Side-chain changes in a minibinder against a bacterial DUF3168 protein

An aspartate on a β-strand is the most distinctive residue of this site, a negative charge set among leucines, threonines and a histidine, with an arginine nearby. The target is a bacterial DUF3168 domain-containing protein, and the binder is a 63-residue minibinder with two helices joined by a loop. All structures and effects on binding described here are computed predictions, and none is a laboratory measurement.

Target sequence: MLPPIYTWLKASNAVKAIIGNTPRAYRHGEAPQDVTQPYVTWALVAGVPDNQLSSTPPSDRYTVQVDCWHTTDKGVEDLAKAVRNAIEPNAHLTAIPVNNRDPETKLYRIALQFDVLQTR

Starting binder sequence: SIREQIAALKDFHRKNSGKYGEWLREAVKKGKITREQAIAMYRRSLRQFKRQLRALEEKLAAQ

Predicted starting complex, target first:
């Protein structure tokens, strides 16, 4: 039911080159407290009614946000490009909600938002 | 700068909205979504762009 974000990232050699062969990609809230940078987190965007249709839709519709975290500005851009390329065969980028250095963690963050259509 | 962020947001929207529309039309053609669903998805994307732009414009005005 959930879009297989981890599977898509693990299938990408470019992503694995940056975040490991068992890629450091976690559902939001599941990253280890002392996670090694760089890493990726992802979540369904709350409040989007992608499974609320009363009739049976042809595909499940999801909006997901995938956050890329890195210690350098160039590193986070390279990671975001790899992540986008890994996901875009199955989804479409709709927004880049965040592209800055996070004031709490001091890590560079790029958030990519995708619409995903998953055949039932 | 905030002005540069506004320019980048507008550029992203300009380059991406047509491709997104094509992707939605193909999804309808393949039977993955209905035409009404595609219109709703596109409208939601436009609302998000307008919200982001307005937020940046408010930050610029507050400088």
């Amino acid at each position: 039911m959930l879009p297989p974000i981890y599977t898509w990232l693990k299938a990408s050699n470019a992503v694995k080159a940056i975040i490991g062969n068992t890629p450091r990609a976690y559902r939001h809230g599941e990253a280890p407290q002392d996670v090694t940078q760089p890493y990726v987190t992802w979540a369904l965007v709350a409040g989007v009614p992608d499974n609320q249709l009363s009739s049976t839709p042809p595909s499940d519709r999801y909006t997901v946000q995938v956050d890329c975290w890195h210690t350098t500005d160039k590193g986070v851009e390279d990671l975001a490009k790899a992540v986008r390329n890994a996901i875009e065969p199955n989804a479409h980028l709709t927004a880049i909600p965040v592209n800055n250095r996070d004031p709490e963690t001091k890590l560079y963050r790029i958030a990519l938002q995708f619409d995903v259509l998953q055949t039932r | 700068s905030i002005r540069e962020q506004i320019a980048a947001l507008k550029d992203f929207h300009r380059k991406n909205s047509g491709k997104y529309g094509e992707w939605l039309r193909e999804a309808v053609k393949k039977g993955k979504i209905t035409r009404e669903q595609a219109i709703a998805m596109y409208r939601r994307s436009l609302r998000q762009f307008k919200r982001q732009l307005r937020a940046l414009e408010e930050k610029l005005a507050a400088q």

In the starting model, helix 1 of the binder lays Phe12, Asn16, Tyr20 and Trp23 along target residues Ala91 to Ile96, and the last two also reach the aspartate, Asp115. The binder's loop residues Lys32 and Ile33 meet target Ser59, Arg61 and Leu117, while helix 2 contributes Gln37, Met41 and Gln48. Each variant is compared with the parent sequence, the best design up to that point. Changes are always in the binder.

(1) A8E with D11E is computed to be neutral. Neither helix 1 position holds a steady contact with the target before or after the changes. Glutamate suits a helix and adds a negative charge at position 8, but it finds no partner on the target. The parent sequence is retained.

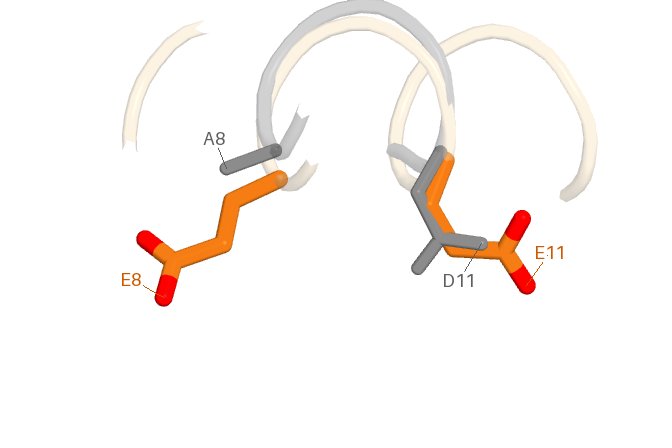
A8E and D11E, with no target residue near enough to draw; in the close-ups, old side chains are gray, new ones orange and target residues blue. In every panel, a dashed line is a polar contact in that particular model; some don't hold up in repeat predictions, and the text doesn't count them.

(2) R44Y is computed to be unfavorable. In helix 2, Arg44 only grazes target Thr63 and Asp115, whereas the tyrosine packs against target Val48. Elsewhere, binder Gln37 loses its packing on Arg61 and binder Gln48 its hydrogen bond to Gln113. The new hydrophobic contact apparently fails to make up for these losses and for the removal of a positive charge near Asp115. Arg44 stays.

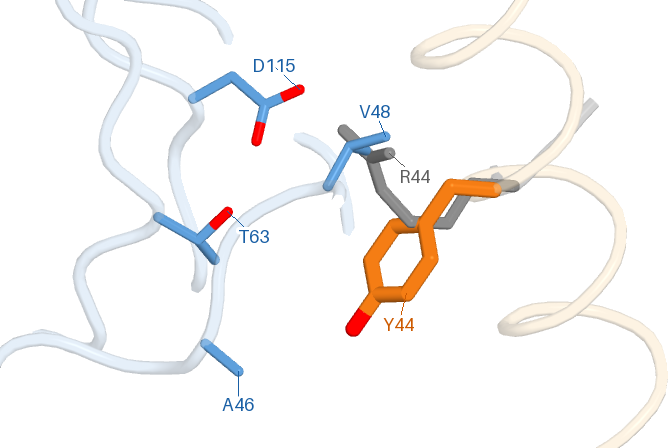
R44Y with target Ala46, Val48, Thr63 and Asp115.

(3) For K32R, the computed effect is negligible. Lys32, in the loop, hydrogen-bonds through its backbone to target Ser59. Arginine instead packs on target Leu117 and bonds to that residue's backbone. The charge is conserved and one interaction replaces another, which may explain the even result. The change is not adopted.

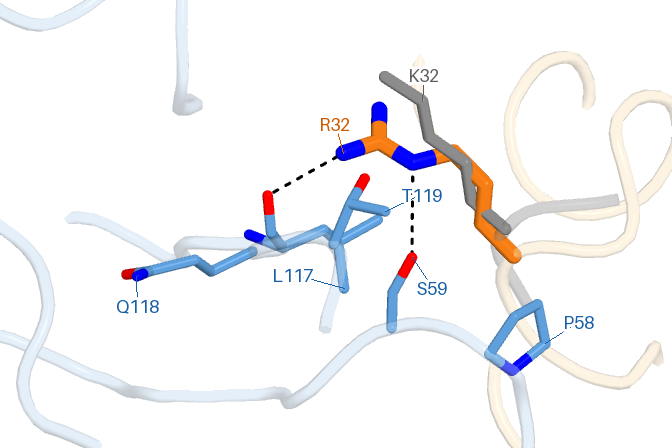
K32R with target Pro58, Ser59, Leu117, Gln118 and Thr119.

(4) The loop change G31L is computed to be strongly unfavorable. Gly31 makes only marginal contact with target Pro58, yet with leucine the model cannot place the binder on the target with confidence. Glycine allows backbone angles that other residues resist and fits where a side chain cannot, so the loop may depend on either property. The parent sequence keeps its glycine.

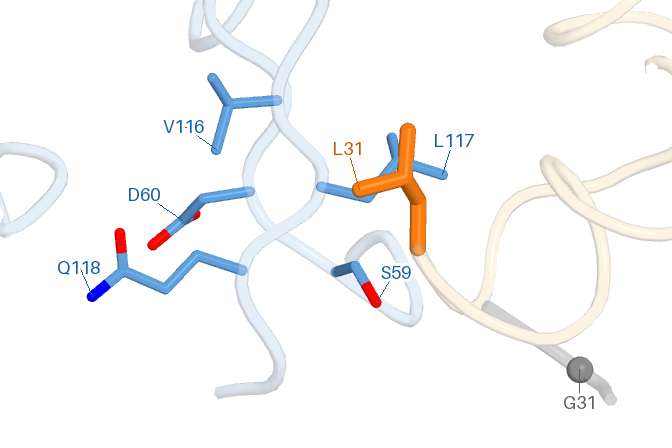
G31L, superimposed on the parent's pose, with target Ser59, Asp60, Val116, Leu117 and Gln118.

(5) Together, F12W and K19N are computed to be unfavorable. Trp12 covers the same target residues as Phe12, namely Leu93, Thr94, Ala95 and Ile96, and position 19 just brushes His92 as either lysine or asparagine. The contacts do not explain the decline. The larger indole may fit this mostly nonpolar stretch less well, but the pair does not separate the two helix 1 changes. Both are discarded.

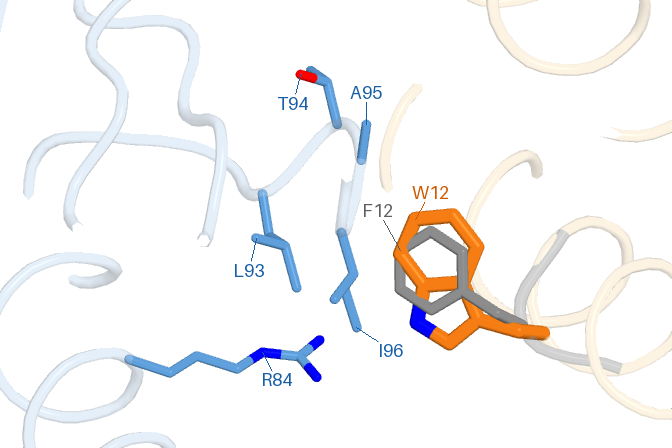
F12W with target Arg84, Leu93, Thr94, Ala95 and Ile96.

(6) Combining M41Y and R44K in helix 2 gives a variant computed to be unfavorable. Met41 packs on target Asp115, but Tyr41 lies against Asp50 and Arg61 instead. Lys44 sits close to target Arg61, bringing two positive charges together. Binder Asn16 gains a hydrogen bond to His92, while the Gln37 packing on Arg61 and the Gln48 bond to Gln113 both disappear. The move away from Asp115 and the charge repulsion are each plausible causes, and the parent sequence stands.

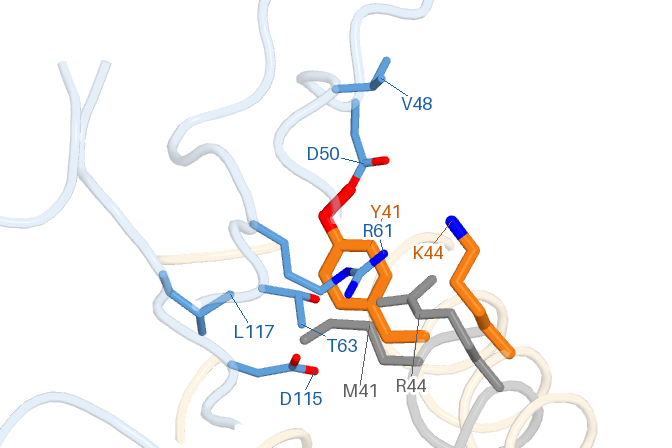
M41Y and R44K with target Val48, Asp50, Arg61, Thr63, Asp115 and Leu117.

(7) F49H is computed to be favorable. Position 49, in helix 2, has no steady target contact as either phenylalanine or histidine, so the interface offers no direct explanation. A smaller, more polar ring could affect how the binder's own helices settle, although this is conjecture. The variant becomes the parent sequence.

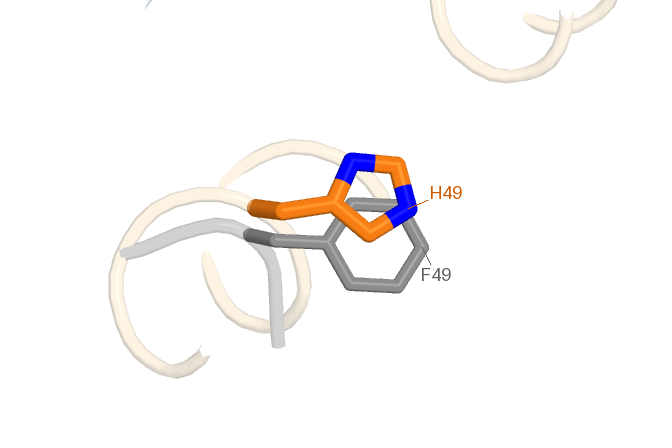
F49H, with no target residue close enough to be drawn.

(8) The pair L9I and R51E is also computed to be favorable. Leu9 in helix 1 has no steady target contact, and isoleucine there lightly touches target Ile96. Position 51 in helix 2 makes no lasting contact with either charge. The branched isoleucine may extend the nonpolar patch beside binder Phe12, and the glutamate may ease repulsion within an arginine-rich helix. Neither change can be credited alone, and both are carried forward.

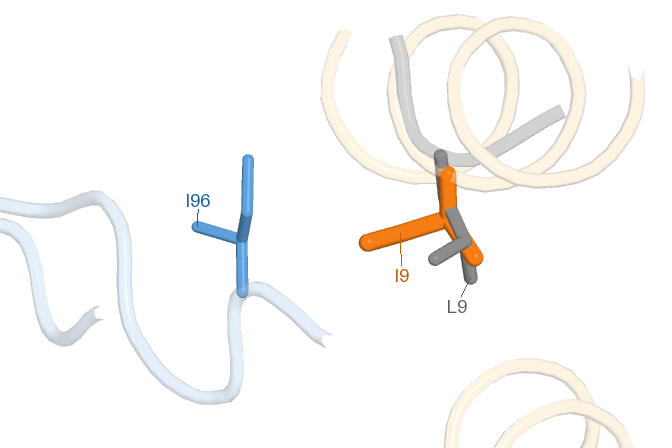
L9I with target Ile96.

(9) With S45V, the variant is computed to be favorable. Ser45 in helix 2 has no steady partner on the target, whereas valine packs on Thr94, which binder Phe12 and Tyr20 also contact. Replacing a small polar side chain with a compact hydrophobic one probably fills out the packing around the threonine's methyl group. Val45 joins the parent sequence.

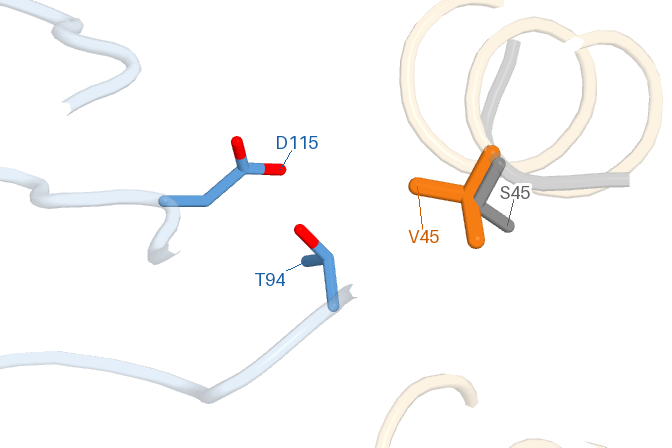
S45V with target Thr94 and Asp115.

(10) G31A is computed to be strongly unfavorable. As with leucine, the faint contact between Gly31 and target Pro58 gives way to a complex with no reliable binding pose. Since a single methyl group is enough, the bulk of leucine is unlikely to be the whole explanation for variant 4. The loop probably needs a backbone conformation particular to glycine, or has no room for any side chain. Gly31 is kept.

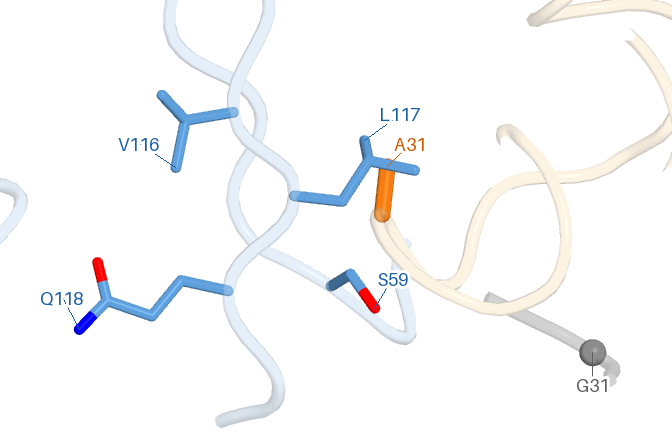
G31A, superimposed on the parent's pose, with target Ser59, Val116, Leu117 and Gln118.

(11) Made together in helix 2, Q37H and R44N are computed to be highly unfavorable. Gln37 packs on target Arg61; histidine keeps that contact, adds a hydrogen bond to it, and reaches Leu53 and Pro57. Binder Glu36 gains hydrogen bonds to target Ser54, and binder Lys32 pairs backbone to backbone with Ser59. However, Arg44 forms a salt bridge with target Asp115 in the current parent sequence, and the neutral Asn44 gives this up for packing on Val48. The lost charge pair may outweigh all the additions, consistent with variant 2, though His37 could share responsibility. Neither change is retained.

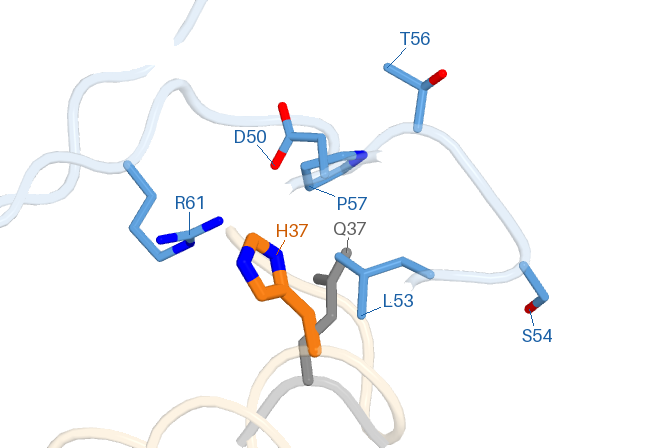
Q37H with target Asp50, Leu53, Ser54, Thr56, Pro57 and Arg61.

(12) Y20F, which removes one hydroxyl group from helix 1, is computed to be unfavorable. Both rings pack on target His92, Thr94 and Asp115, but only tyrosine hydrogen-bonds to Asp115. With the packing partners unchanged, the missing bond is the likely cause, since covering a carboxylate without supplying a donor is generally costly. Tyr20 remains.

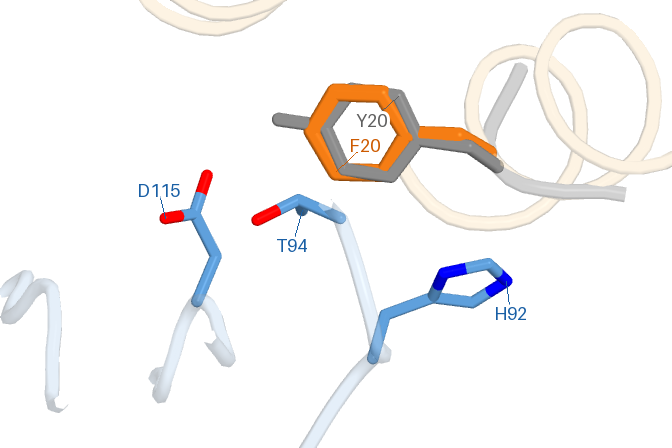
Y20F with target His92, Thr94 and Asp115.

(13) On its own, K19N is computed to make no appreciable difference. Lysine and asparagine both merely skim target His92, so the charge at this position seems to matter little. This points toward F12W as the source of the decline in variant 5, with the reservation that the parent sequence has since changed. Lys19 is left in place.

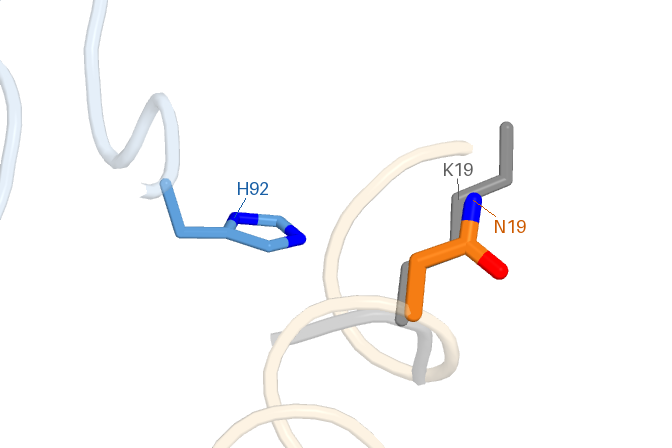
K19N with target His92.

(14) The effect of Y20W is computed to be strongly unfavorable. Tryptophan still packs on target His92 and Thr94, and its backbone hydrogen-bonds to His92, but both the packing and the bond that Tyr20 makes with Asp115 are gone. Binder Asn16 trades its bond to the backbone of target Leu93 for one to Arg84, and binder Lys32 gains a backbone-to-backbone bond with Ser59. Phenylalanine and tryptophan thus both lose the hydrogen bond to Asp115, and the larger penalty here may reflect the indole also displacing its neighbors. The parent sequence is unchanged.

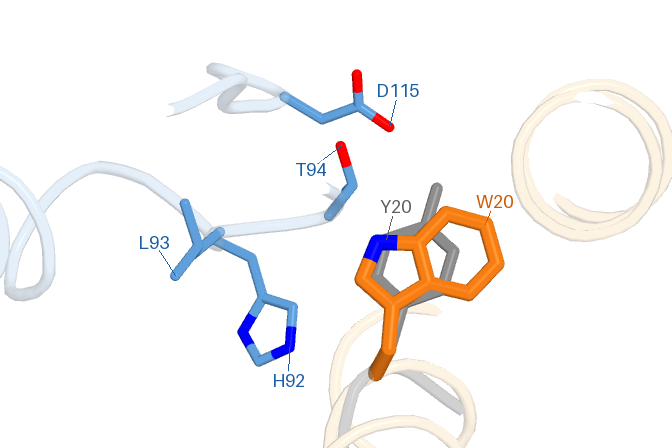
Y20W with target His92, Leu93, Thr94 and Asp115.

(15) M41F is computed to be unfavorable by a wide margin. Like the tyrosine in variant 6, phenylalanine leaves target Asp115 and packs on Asp50 and Arg61. Binder Ile33 and Gln37 both lose their packing on Arg61, with Gln37 meeting Leu53 instead, and binder Arg44 now presses against the like-charged Arg61. A rigid ring appears to disturb a region that slender, flexible methionine fits. This suggests that Tyr41 also contributed to the earlier result. Met41 is retained.

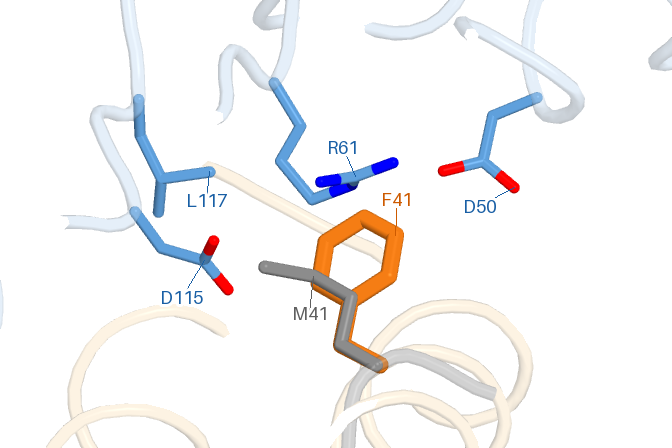
M41F with target Asp50, Arg61, Asp115 and Leu117.

(16) W23S paired with Q37Y is computed to be strongly unfavorable. In the parent sequence, Trp23 of helix 1 spans target Ala91, His92, Asp115 and Leu117, and Gln37 rests on Arg61. The variant has no confidently predicted position on the target, so its contacts cannot be assigned. Serine cannot cover the surface that an indole does, and tyrosine may crowd the space by Arg61. Either change could be responsible, and both are dropped.

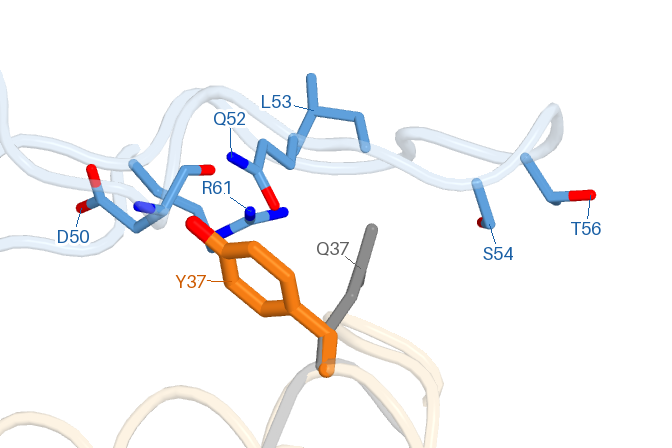
Q37Y, superimposed on the parent's pose, with target Asp50, Gln52, Leu53, Ser54, Thr56 and Arg61.

(17) Shortening a loop side chain by I33V is computed to be neutral. Valine packs on target Arg61 and Leu117 just as isoleucine does. A branched hydrophobic group of either size seems sufficient against the leucine and the aliphatic part of the arginine. The parent sequence keeps Ile33.

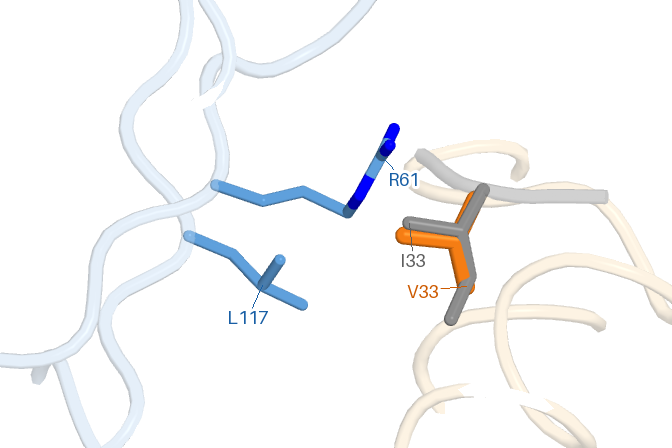
I33V with target Arg61 and Leu117.

The best design overall is variant 9, which carries L9I, S45V, F49H and R51E. It is computed to be far more favorable than the starting design, and its interface is predicted with confidence. Of the four new side chains, only Val45 packs substantially on the target. The model also shows two interactions of unchanged binder residues that are not established at the start: the Arg44 salt bridge to Asp115, and a hydrogen bond from Gln52 to the backbone of target Ile96.

Final binder sequence: SIREQIAAIKDFHRKNSGKYGEWLREAVKKGKITREQAIAMYRRVLRQHKEQLRALEEKLAAQ

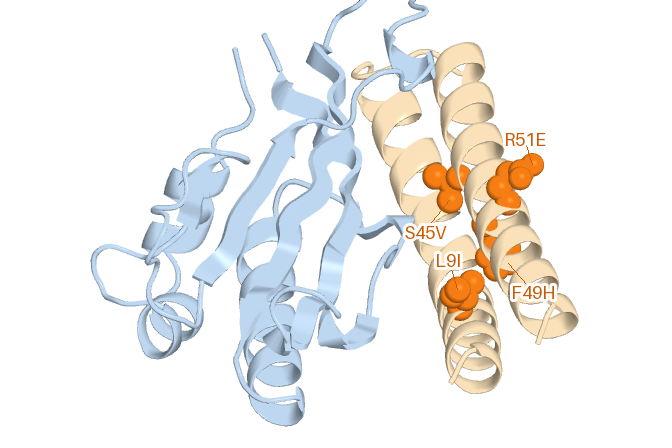
The final complex, with the target in pale blue, the binder in pale orange and the side chains that differ from the start as orange spheres.

The predictions favor a binder that surrounds target Asp115, with a tyrosine hydroxyl from position 20, an arginine from position 44 and a flexible methionine at 41. Trp23 completes this group and extends to target Leu117, although it is never changed alone. Along target Leu93 to Ile96, the models favor nonpolar packing from Phe12 and a compact valine at 45, accompanied by hydrogen bonds from Asn16 and Gln52 to the target backbone and from Gln48 to Gln113. The binder's loop calls for glycine at 31, while it accepts lysine or arginine at 32 and isoleucine or valine at 33. His49 and the pair of Ile9 and Glu51 are also favored, for reasons the contacts leave open.

The predictions argue against side chains at 31, aromatic rings at 41, replacements for Tyr20 or Arg44 that give up Asp115, and probably tryptophan at 12 and positive charge close to target Arg61. In these variants, extra contacts toward target Val48, Asp50 and the Leu53 loop never compensate in predicted binding for those lost at Asp115.